# Minibinder design review: a DUF4258 domain from Nitrospirota

The starting design is an 89-residue helical minibinder against a DUF4258 domain-containing protein from Nitrospirota.

Target sequence: MKPIRFSDHAKLQMVLRGAKEEEVTITIRSGKWEAAKMGKLQTKHQFDFNKASLTNKIFYKYKTIEPVFADESNEIVVVTVKVYYSNEEVKL

Starting binder: QKYYKEDEDDERRYRYLVENFLEDPERMRILLRAVSKFLPKRKDSKRAEELKKLIMKLLKGGIGDEEILRKFLKVLIRILDEYDFEEEQ

In silico complex, binder last:
Amino acid sequence: MKPIRFSDHAKLQMVLRGAKEEEVTITIRSGKWEAAKMGKLQTKHQFDFNKASLTNKIFYKYKTIEPVFADESNEIVVVTVKVYYSNEEVKL
Amino acid sequence: QKYYKEDEDDERRYRYLVENFLEDPERMRILLRAVSKFLPKRKDSKRAEELKKLIMKLLKGGIGDEEILRKFLKVLIRILDEYDFEEEQ
Repeated sequence: MKPIRFSDHAKLQMVLRGAKEEEVTITIRSGKWEAAKMGKLQTKHQFDFNKASLTNKIFYKYKTIEPVFADESNEIVVVTVKVYYSNEEVKL
Repeated sequence: QKYYKEDEDDERRYRYLVENFLEDPERMRILLRAVSKFLPKRKDSKRAEELKKLIMKLLKGGIGDEEILRKFLKVLIRILDEYDFEEEQ
């Protein structure tokens, strides 16, 4: 199982957007990998959230984590992480 | 892209972020530590130098200074959003 490394940029976006390394790890390990731009990969996973979002204080039931990453020979490198909040289920 | 017309929404967002970081000193330390690792890699950037100065003010004057923290977050988010454009298209 390849180790997952977080770029410094990804770590900052995770802190600002409310993503934890555990959540990103679960998402990468369990999600269906799809192509992203520039030879990168992406996937997503919806988590129960049930609280106010950090960015607008609005209550949301769900938080979806969508990392963008490179699958390199010895490691997975997370380049950035998108985070979406919603009250409806996201079809994965 | 036309998103920053105002700025009233942006200011509300920054206010919420400031409040969240002020309420969670450990998360604030994590943020500052992550920024300190990120910044040395951004040579030739005036925004990076501005960010370094703001970090020094936060460390000397205390991380509870809302005005300095808000300026810091604004500059940081601008840098990161520009980076995201280049990485995610």

The binder's second and fourth helices lie against a target helix running from Asp8 to Arg17. Binder Leu31, Ala34, Val35, Phe38, Leu76 and Leu80 gather around target Leu12, Val15 and Leu16, while binder Asp84 meets target His9, Gln13 and Arg17. The binder's first helix reaches target Leu54 through Lys57, mostly a loop.

All structures here are computed, and every verdict rests on a predicted interface, with no affinity measured. Each candidate mutates the parent sequence, meaning the best binder so far, and is compared with it.

## Asn20Ser

Asn20Ser is computed to be favorable and enters the parent sequence. In the binder's first helix, asparagine packed on target Leu54 and hydrogen-bonded to its backbone. Serine keeps only the packing. A smaller residue may sit more easily here, though the contacts do not explain the gain.

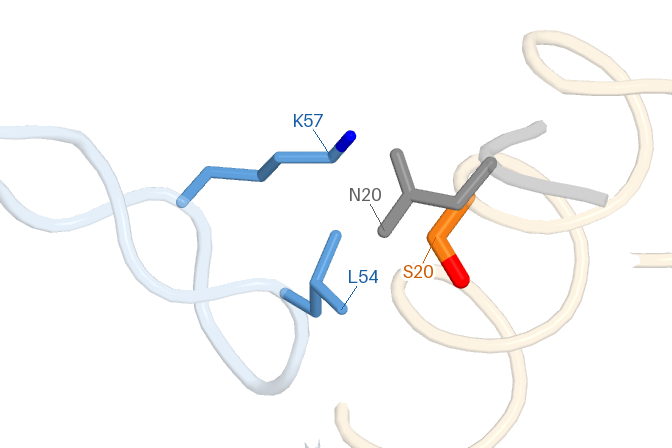
Binder Asn20Ser beside target Leu54 and Lys57, with the old side chain gray, the new one orange and target residues blue. Dashes in these pictures mark polar contacts in a single prediction; only those that persist from model to model count as bonds in the text.

## Val35Ala

With Val35Ala, the modelled interaction is essentially unchanged, so valine stays. Alanine in the second helix only grazes target Leu12, where valine packed against it, and binder Asp84 loses a hydrogen bond to target Thr80. Valine's extra bulk appears dispensable.

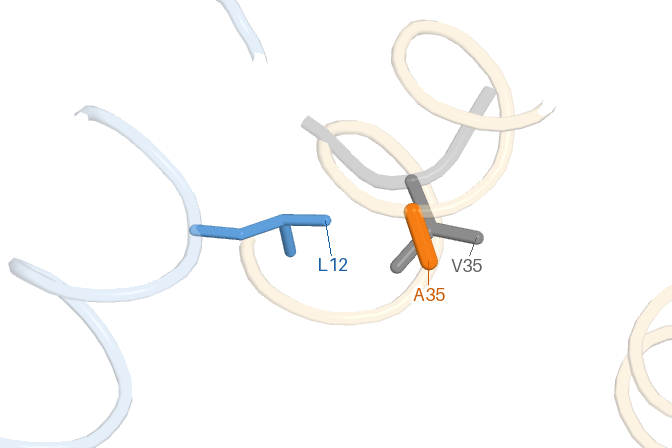
Binder Val35Ala beside target Leu12.

## Tyr16Asn + Asp84Glu

Tyr16Asn + Asp84Glu is expected to help, and both mutations carry forward. Binder Asn16 gives up tyrosine's packing on target Asn56 but hydrogen-bonds to the backbone of target Thr55, which binder Tyr4 also now engages. In the fourth helix, the longer Glu84 loses the hydrogen bond to target His9 while keeping those to Gln13 and Thr80 and the salt bridge with Arg17. Either mutation could account for the gain.

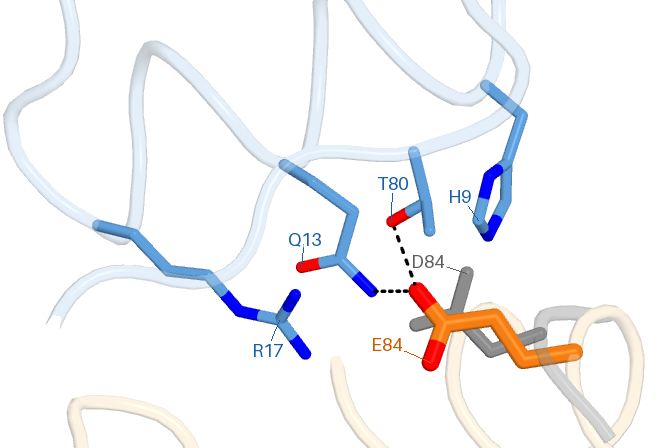
Binder Asp84Glu with target His9, Gln13, Arg17 and Thr80.

## Ala34Arg

Ala34Arg makes the modelled interaction stronger and joins the parent sequence. Alanine in the second helix reached only target Leu12. Arginine also packs along target Lys11 and hydrogen-bonds to its backbone. The added reach probably outweighs the cost of bringing two positive residues together.

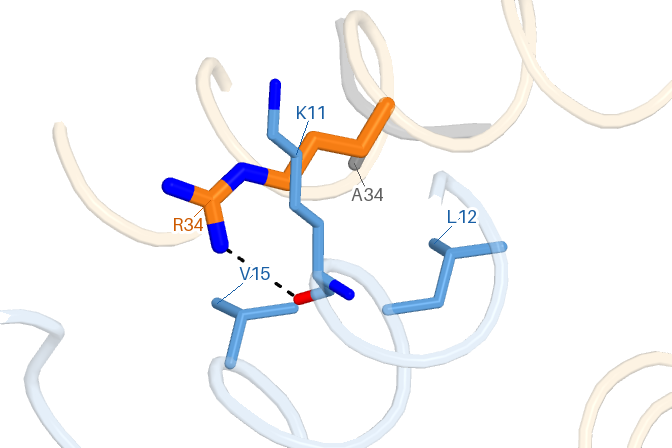
Binder Ala34Arg with target Lys11, Leu12 and Val15.

## Asp7Ala + Leu80Tyr

Asp7Ala + Leu80Tyr is computed to be strongly unfavorable and is dropped. Binder Asp7 formed a salt bridge with target Arg17, and binder Leu80 nestled against target His9, Leu12 and Gln13. The candidate has no reliable predicted placement. Losing the charge pair or crowding the target helix with a ring could each be responsible.

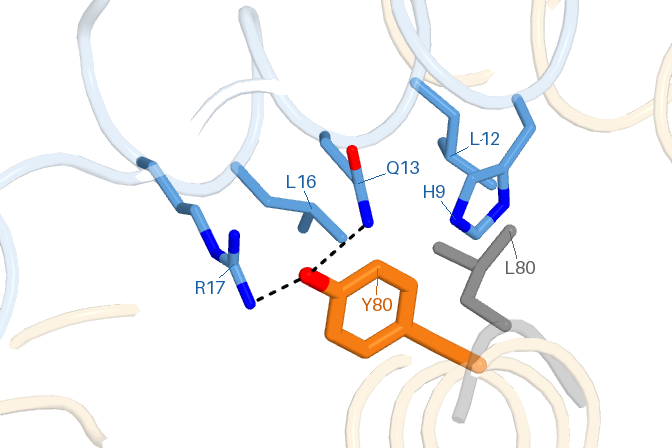
Binder Leu80Tyr with target His9, Leu12, Gln13, Leu16 and Arg17.

## Leu73Phe + Glu84Asp

The modelled interaction gets weaker with Leu73Phe + Glu84Asp, and neither is kept. In the fourth helix, Phe73 packs on target Leu16, which leucine only brushed. Binder Asp84 hydrogen-bonds to target His9 but loses glutamate's bonds to Gln13 and Thr80. Shorter reach may matter, although aspartate made those bonds in an earlier design and the phenylalanine could also be at fault.

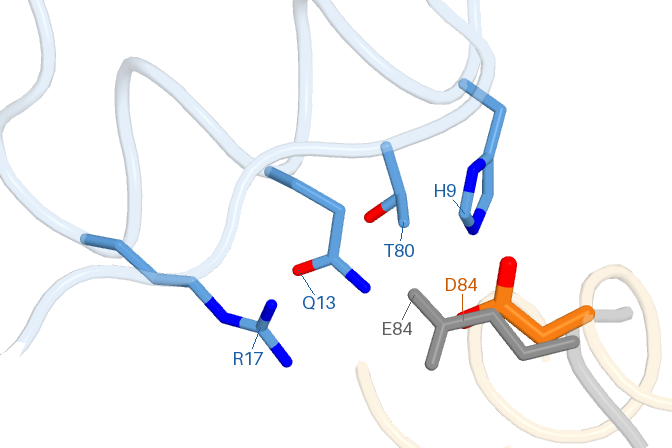
Binder Glu84Asp with target His9, Gln13, Arg17 and Thr80.

## Tyr3Asn + Arg34Lys

Tyr3Asn + Arg34Lys is expected to hurt substantially, so the parent sequence stands. Near the binder's N-terminus, Asn3 loses tyrosine's packing on target Tyr84, and neighboring Tyr4 sheds contacts too. Binder Lys34 packs on target Lys11, Leu12 and Val15 without arginine's backbone hydrogen bond. This pair alone cannot show which loss matters.

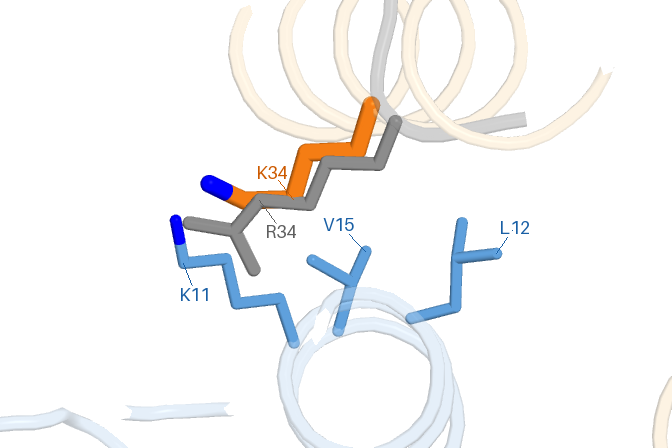
Binder Arg34Lys with target Lys11, Leu12 and Val15.

## Tyr4Gly + Asn16Ala

For Tyr4Gly + Asn16Ala, the computed effect is about neutral, and the pair is not adopted. Binder Gly4 abandons tyrosine's contacts with target Thr55, Asn56, Tyr60 and Tyr85. Binder Ala16 packs on target Asn56 instead of Thr55 and Lys57. A new salt bridge from binder Glu23 to target Lys57 may compensate, or the lost contacts may be worth little.

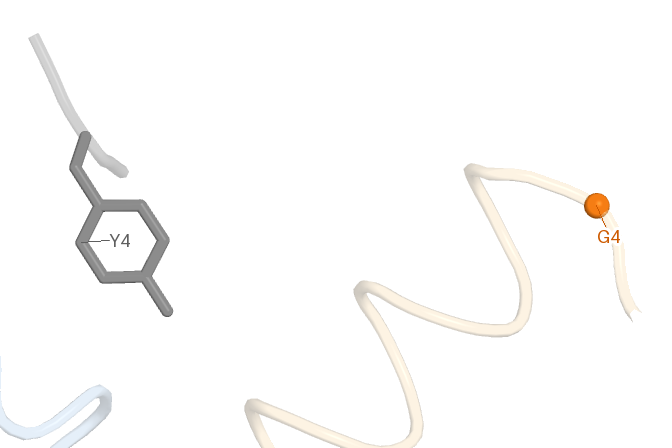
Binder Tyr4Gly, with the old binder laid onto the new pose and no target residue near enough to draw.

## Gln1Arg + Leu80Trp

Under Gln1Arg + Leu80Trp, the modelled interaction gets much weaker, and both are discarded. The prediction no longer settles on a dependable complex. Binder Gln1 hardly met target Val90, whereas binder Leu80 sat against target His9, Leu12 and Gln13. As with tyrosine, an oversized ring at 80 is the likely problem, though neither is tested alone.

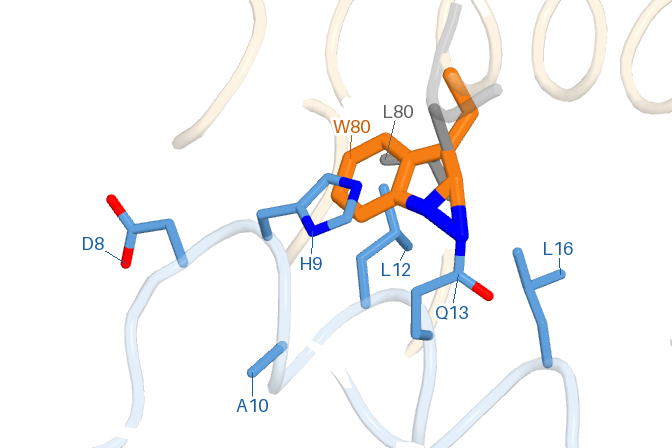
Binder Leu80Trp with target Asp8, His9, Ala10, Leu12, Gln13 and Leu16.

## Phe38Lys + Leu76Met

Phe38Lys + Leu76Met is computed to be highly unfavorable and goes no further. Binder Phe38 covered target Asp8, His9 and Leu12, and binder Leu76 rested on target Leu16. The new arrangement is too uncertain to read. Replacing a ring with a charge beside target Leu12 seems the harsher change, but methionine may contribute.

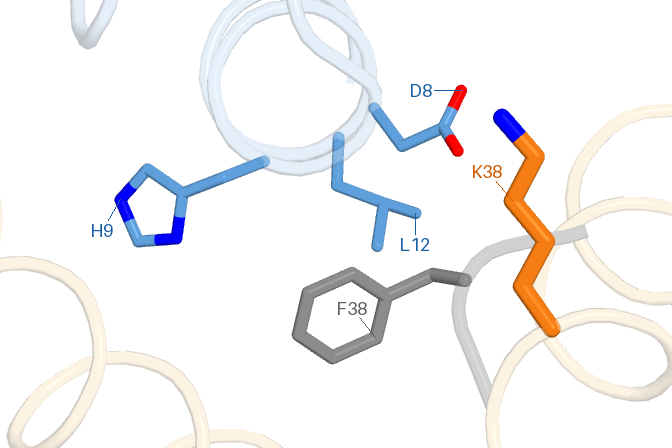
Binder Phe38Lys, laid onto the earlier design's pose, with target Asp8, His9 and Leu12.

## Leu80Ala + Glu88Phe

Leu80Ala + Glu88Phe strengthens the modelled interaction, giving a new parent sequence. Binder Ala80 makes only glancing contact with target His9, Leu12 and Gln13. At the end of the fourth helix, Phe88 packs on target Val79, where glutamate merely skimmed Lys37 and Met38. Binder Ile30, Leu31 and Leu76 gain packing on target Val15, Leu16 and Leu12, respectively. The smaller residue may let the helices settle together, the ring may add a hydrophobic anchor, or both.

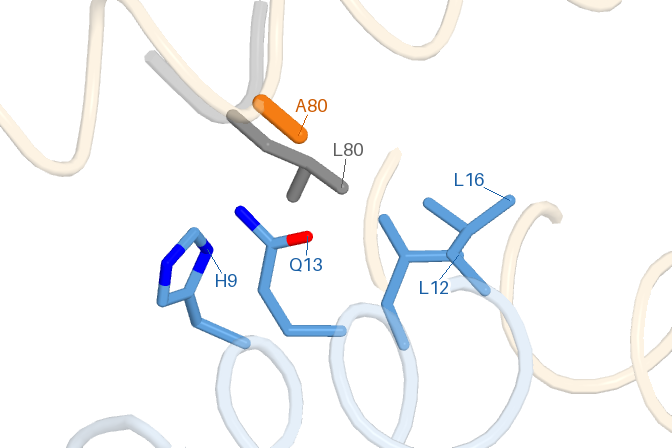
Binder Leu80Ala with target His9, Leu12, Gln13 and Leu16.

## Asn16Ser + Arg27Gln

Asn16Ser + Arg27Gln is computed to be favorable, and both are retained. Binder Ser16 packs on target Thr55 and Asn56, where asparagine lay on Asn56 and Lys57. In the second helix, Gln27 gives up arginine's hydrogen bond to the backbone of target Val15 and its packing on Leu54, which binder Leu17 now touches. Smaller side chains may fit the target loop better, but their contributions cannot be separated.

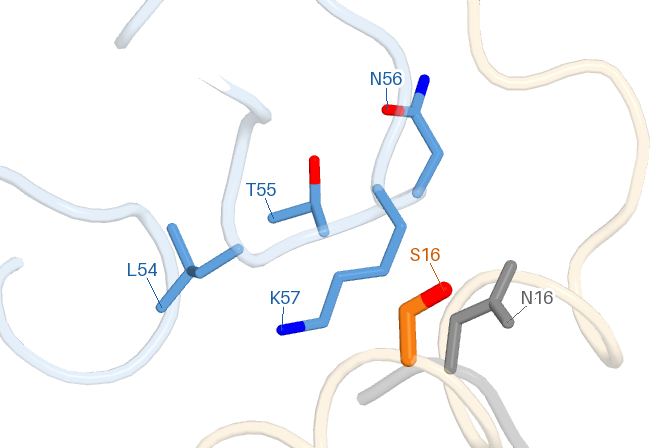
Binder Asn16Ser with target Leu54, Thr55, Asn56 and Lys57.

## Ser16Asn + Phe85Arg

Ser16Asn + Phe85Arg is expected to hurt and is set aside. Binder Asn16 regains a hydrogen bond to the backbone of target Thr55, but binder Ser20 loses one to target Leu54 and binder Glu23 loses its salt bridge with target Lys57. Neither residue at binder position 85 steadily contacts the target. Asparagine may shift the first helix, or arginine may act indirectly.

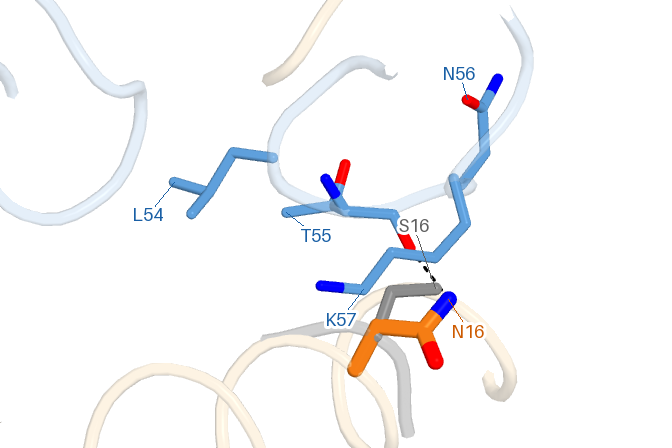
Binder Ser16Asn with target Leu54, Thr55, Asn56 and Lys57.

## Val35Ala + Lys53Arg

The modelled interaction gets stronger with Val35Ala + Lys53Arg, and this candidate becomes the parent sequence. Binder position 35 only grazes target Leu12 before and after, and position 53, in the third helix, has no steady target contact. Binder Arg34 gains packing on target Val15 while binder Leu76 leaves target Leu16. These shifts offer no clear explanation, especially as Val35Ala was neutral in an earlier background.

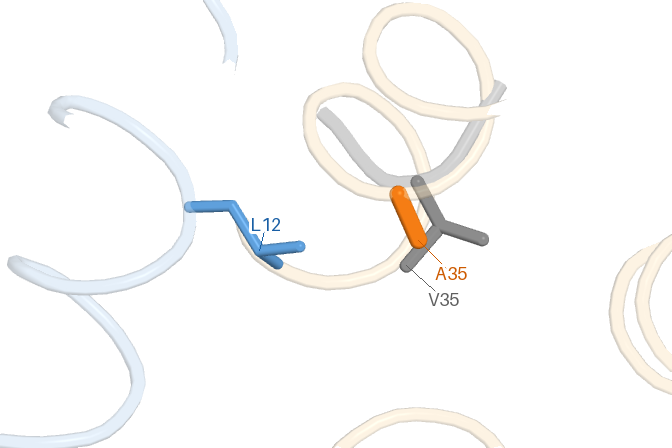
Binder Val35Ala next to target Leu12.

## Phe88Leu

Phe88Leu leaves the modelled interaction about level, so phenylalanine remains. Binder Leu88 preserves the packing on target Val79 and also touches His9. Hydrophobic bulk seems sufficient here, with no need for a ring.

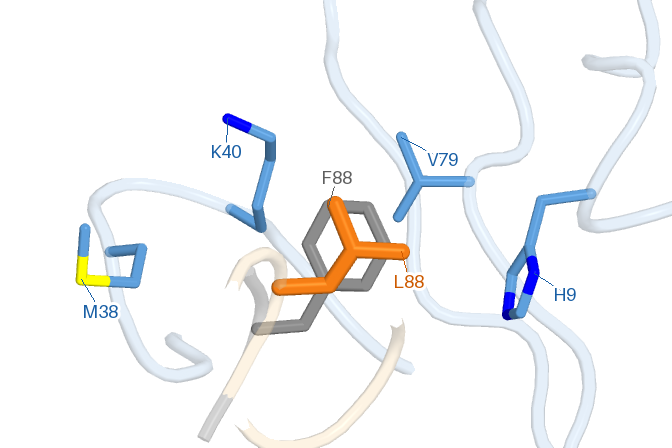
Binder Phe88Leu with target His9, Met38, Lys40 and Val79.

## Arg34Lys

Alone, Arg34Lys is computed to be roughly neutral, and arginine is kept. Binder Lys34 still packs on target Lys11 and Leu12, but loses Val15 and the hydrogen bond to Lys11's backbone. That bond therefore looks optional. The result points toward Tyr3Asn in the earlier paired decline, although the parent sequence has since changed.

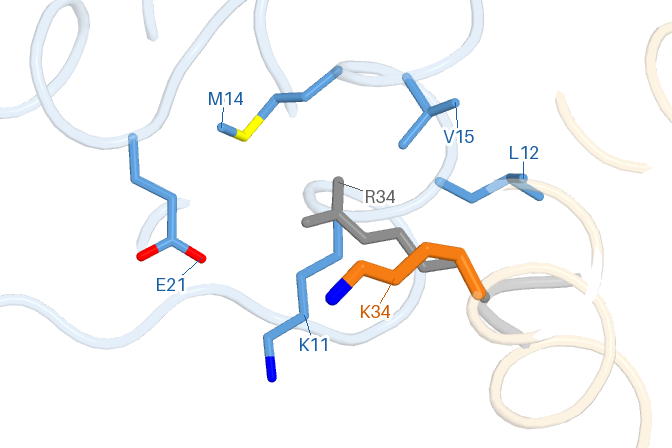
Binder Arg34Lys with target Lys11, Leu12, Met14, Val15 and Glu21.

## Arg13Leu + Gln27Val

Arg13Leu + Gln27Val is expected to hurt badly and is rejected. In the first helix, Arg13 sat near the like-charged target Arg17, while binder Gln27 scarcely touched target Val15. With both made hydrophobic, no trustworthy pose emerges. The old contacts do not explain so large a loss.

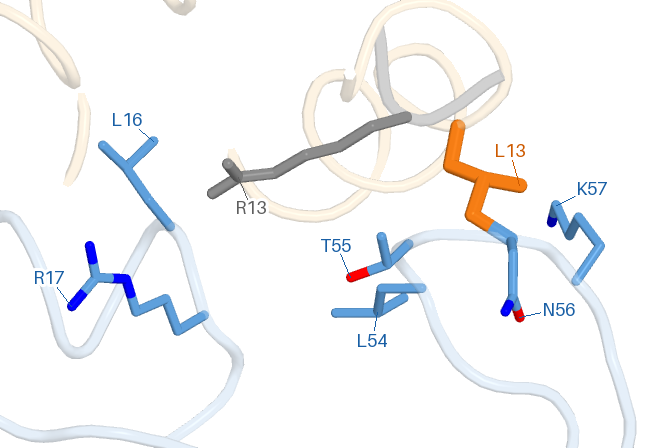
Binder Arg13Leu with target Leu16, Arg17 and Leu54 through Lys57.

## Ser16Asn + Arg34Leu

Ser16Asn + Arg34Leu is computed to be unfavorable, leaving the parent sequence intact. Binder Asn16 hydrogen-bonds to the backbone of target Thr55 and Asn56, but binder Arg12 loses its hold on target Asn56 and Ile58. Binder Leu34 keeps packing on target Lys11 and Leu12 without arginine's hydrogen bond or Val15 contact. Both candidates restoring Asn16 fare worse, which casts suspicion on it without clearing leucine.

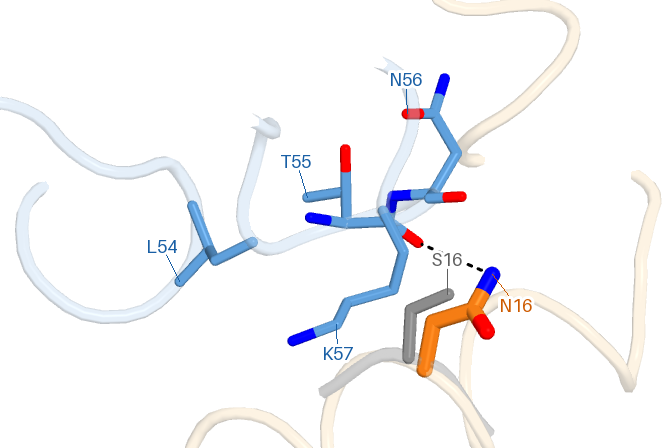
Binder Ser16Asn beside target Leu54 through Lys57.

## Arg13Tyr

Arg13Tyr makes the modelled interaction far weaker and is not kept. It removes the apparent repulsion between binder Arg13 and target Arg17, yet the binder can no longer be placed with confidence. This single mutation shows that the position matters. Arginine may support the binder's own acid-rich first helix, but the interface contacts supply no reason.

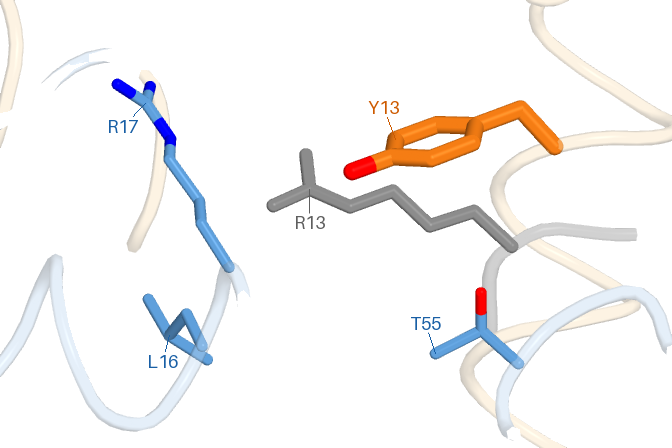
Binder Arg13Tyr with target Leu16, Arg17 and Thr55.

## The resulting design

The best design is the candidate that added Val35Ala + Lys53Arg. Relative to the start, it carries Tyr16Ser + Asn20Ser + Arg27Gln + Ala34Arg + Val35Ala + Lys53Arg + Leu80Ala + Asp84Glu + Glu88Phe. Its modelled interaction is much stronger than the starting design's, and its interface is confidently predicted.

Final binder: QKYYKEDEDDERRYRSLVESFLEDPEQMRILLRRASKFLPKRKDSKRAEELKRLIMKLLKGGIGDEEILRKFLKVLIRIADEYEFEEFQ

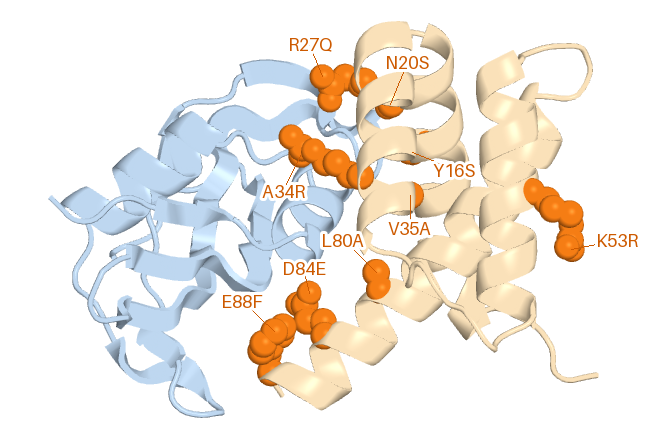
The whole final complex, with the target pale blue, the binder pale orange and side chains that differ from the start as orange spheres.

## What this target wants from a binder

The predictions favor hydrophobic cover over target Leu12, Val15 and Leu16, supplied by binder Phe21, Ile30, Leu31, Phe38, Leu76 and Ile77. They also favor a long side chain at binder 34, arginine or lysine, along target Lys11. Acidic binder Asp81 and Glu84 meet target Gln13 and Arg17, with Glu84 also bonding to His9 and Thr80. Phenylalanine or leucine at binder 88 covers target Val79.

Beside target Leu54 through Lys57, the predictions favor serines at binder 16 and 20, with binder Arg12 and Glu23 adding polar contacts. Extra hydrogen bonds here do not reliably bring a computed gain.

On paired evidence only, they favor a small residue at binder 80 and disfavor large rings there or lysine at 38. They also favor keeping binder Arg13 despite its like-charged neighbor on the target: replacing it with tyrosine, or with leucine alongside Gln27Val, is computed to be strongly unfavorable.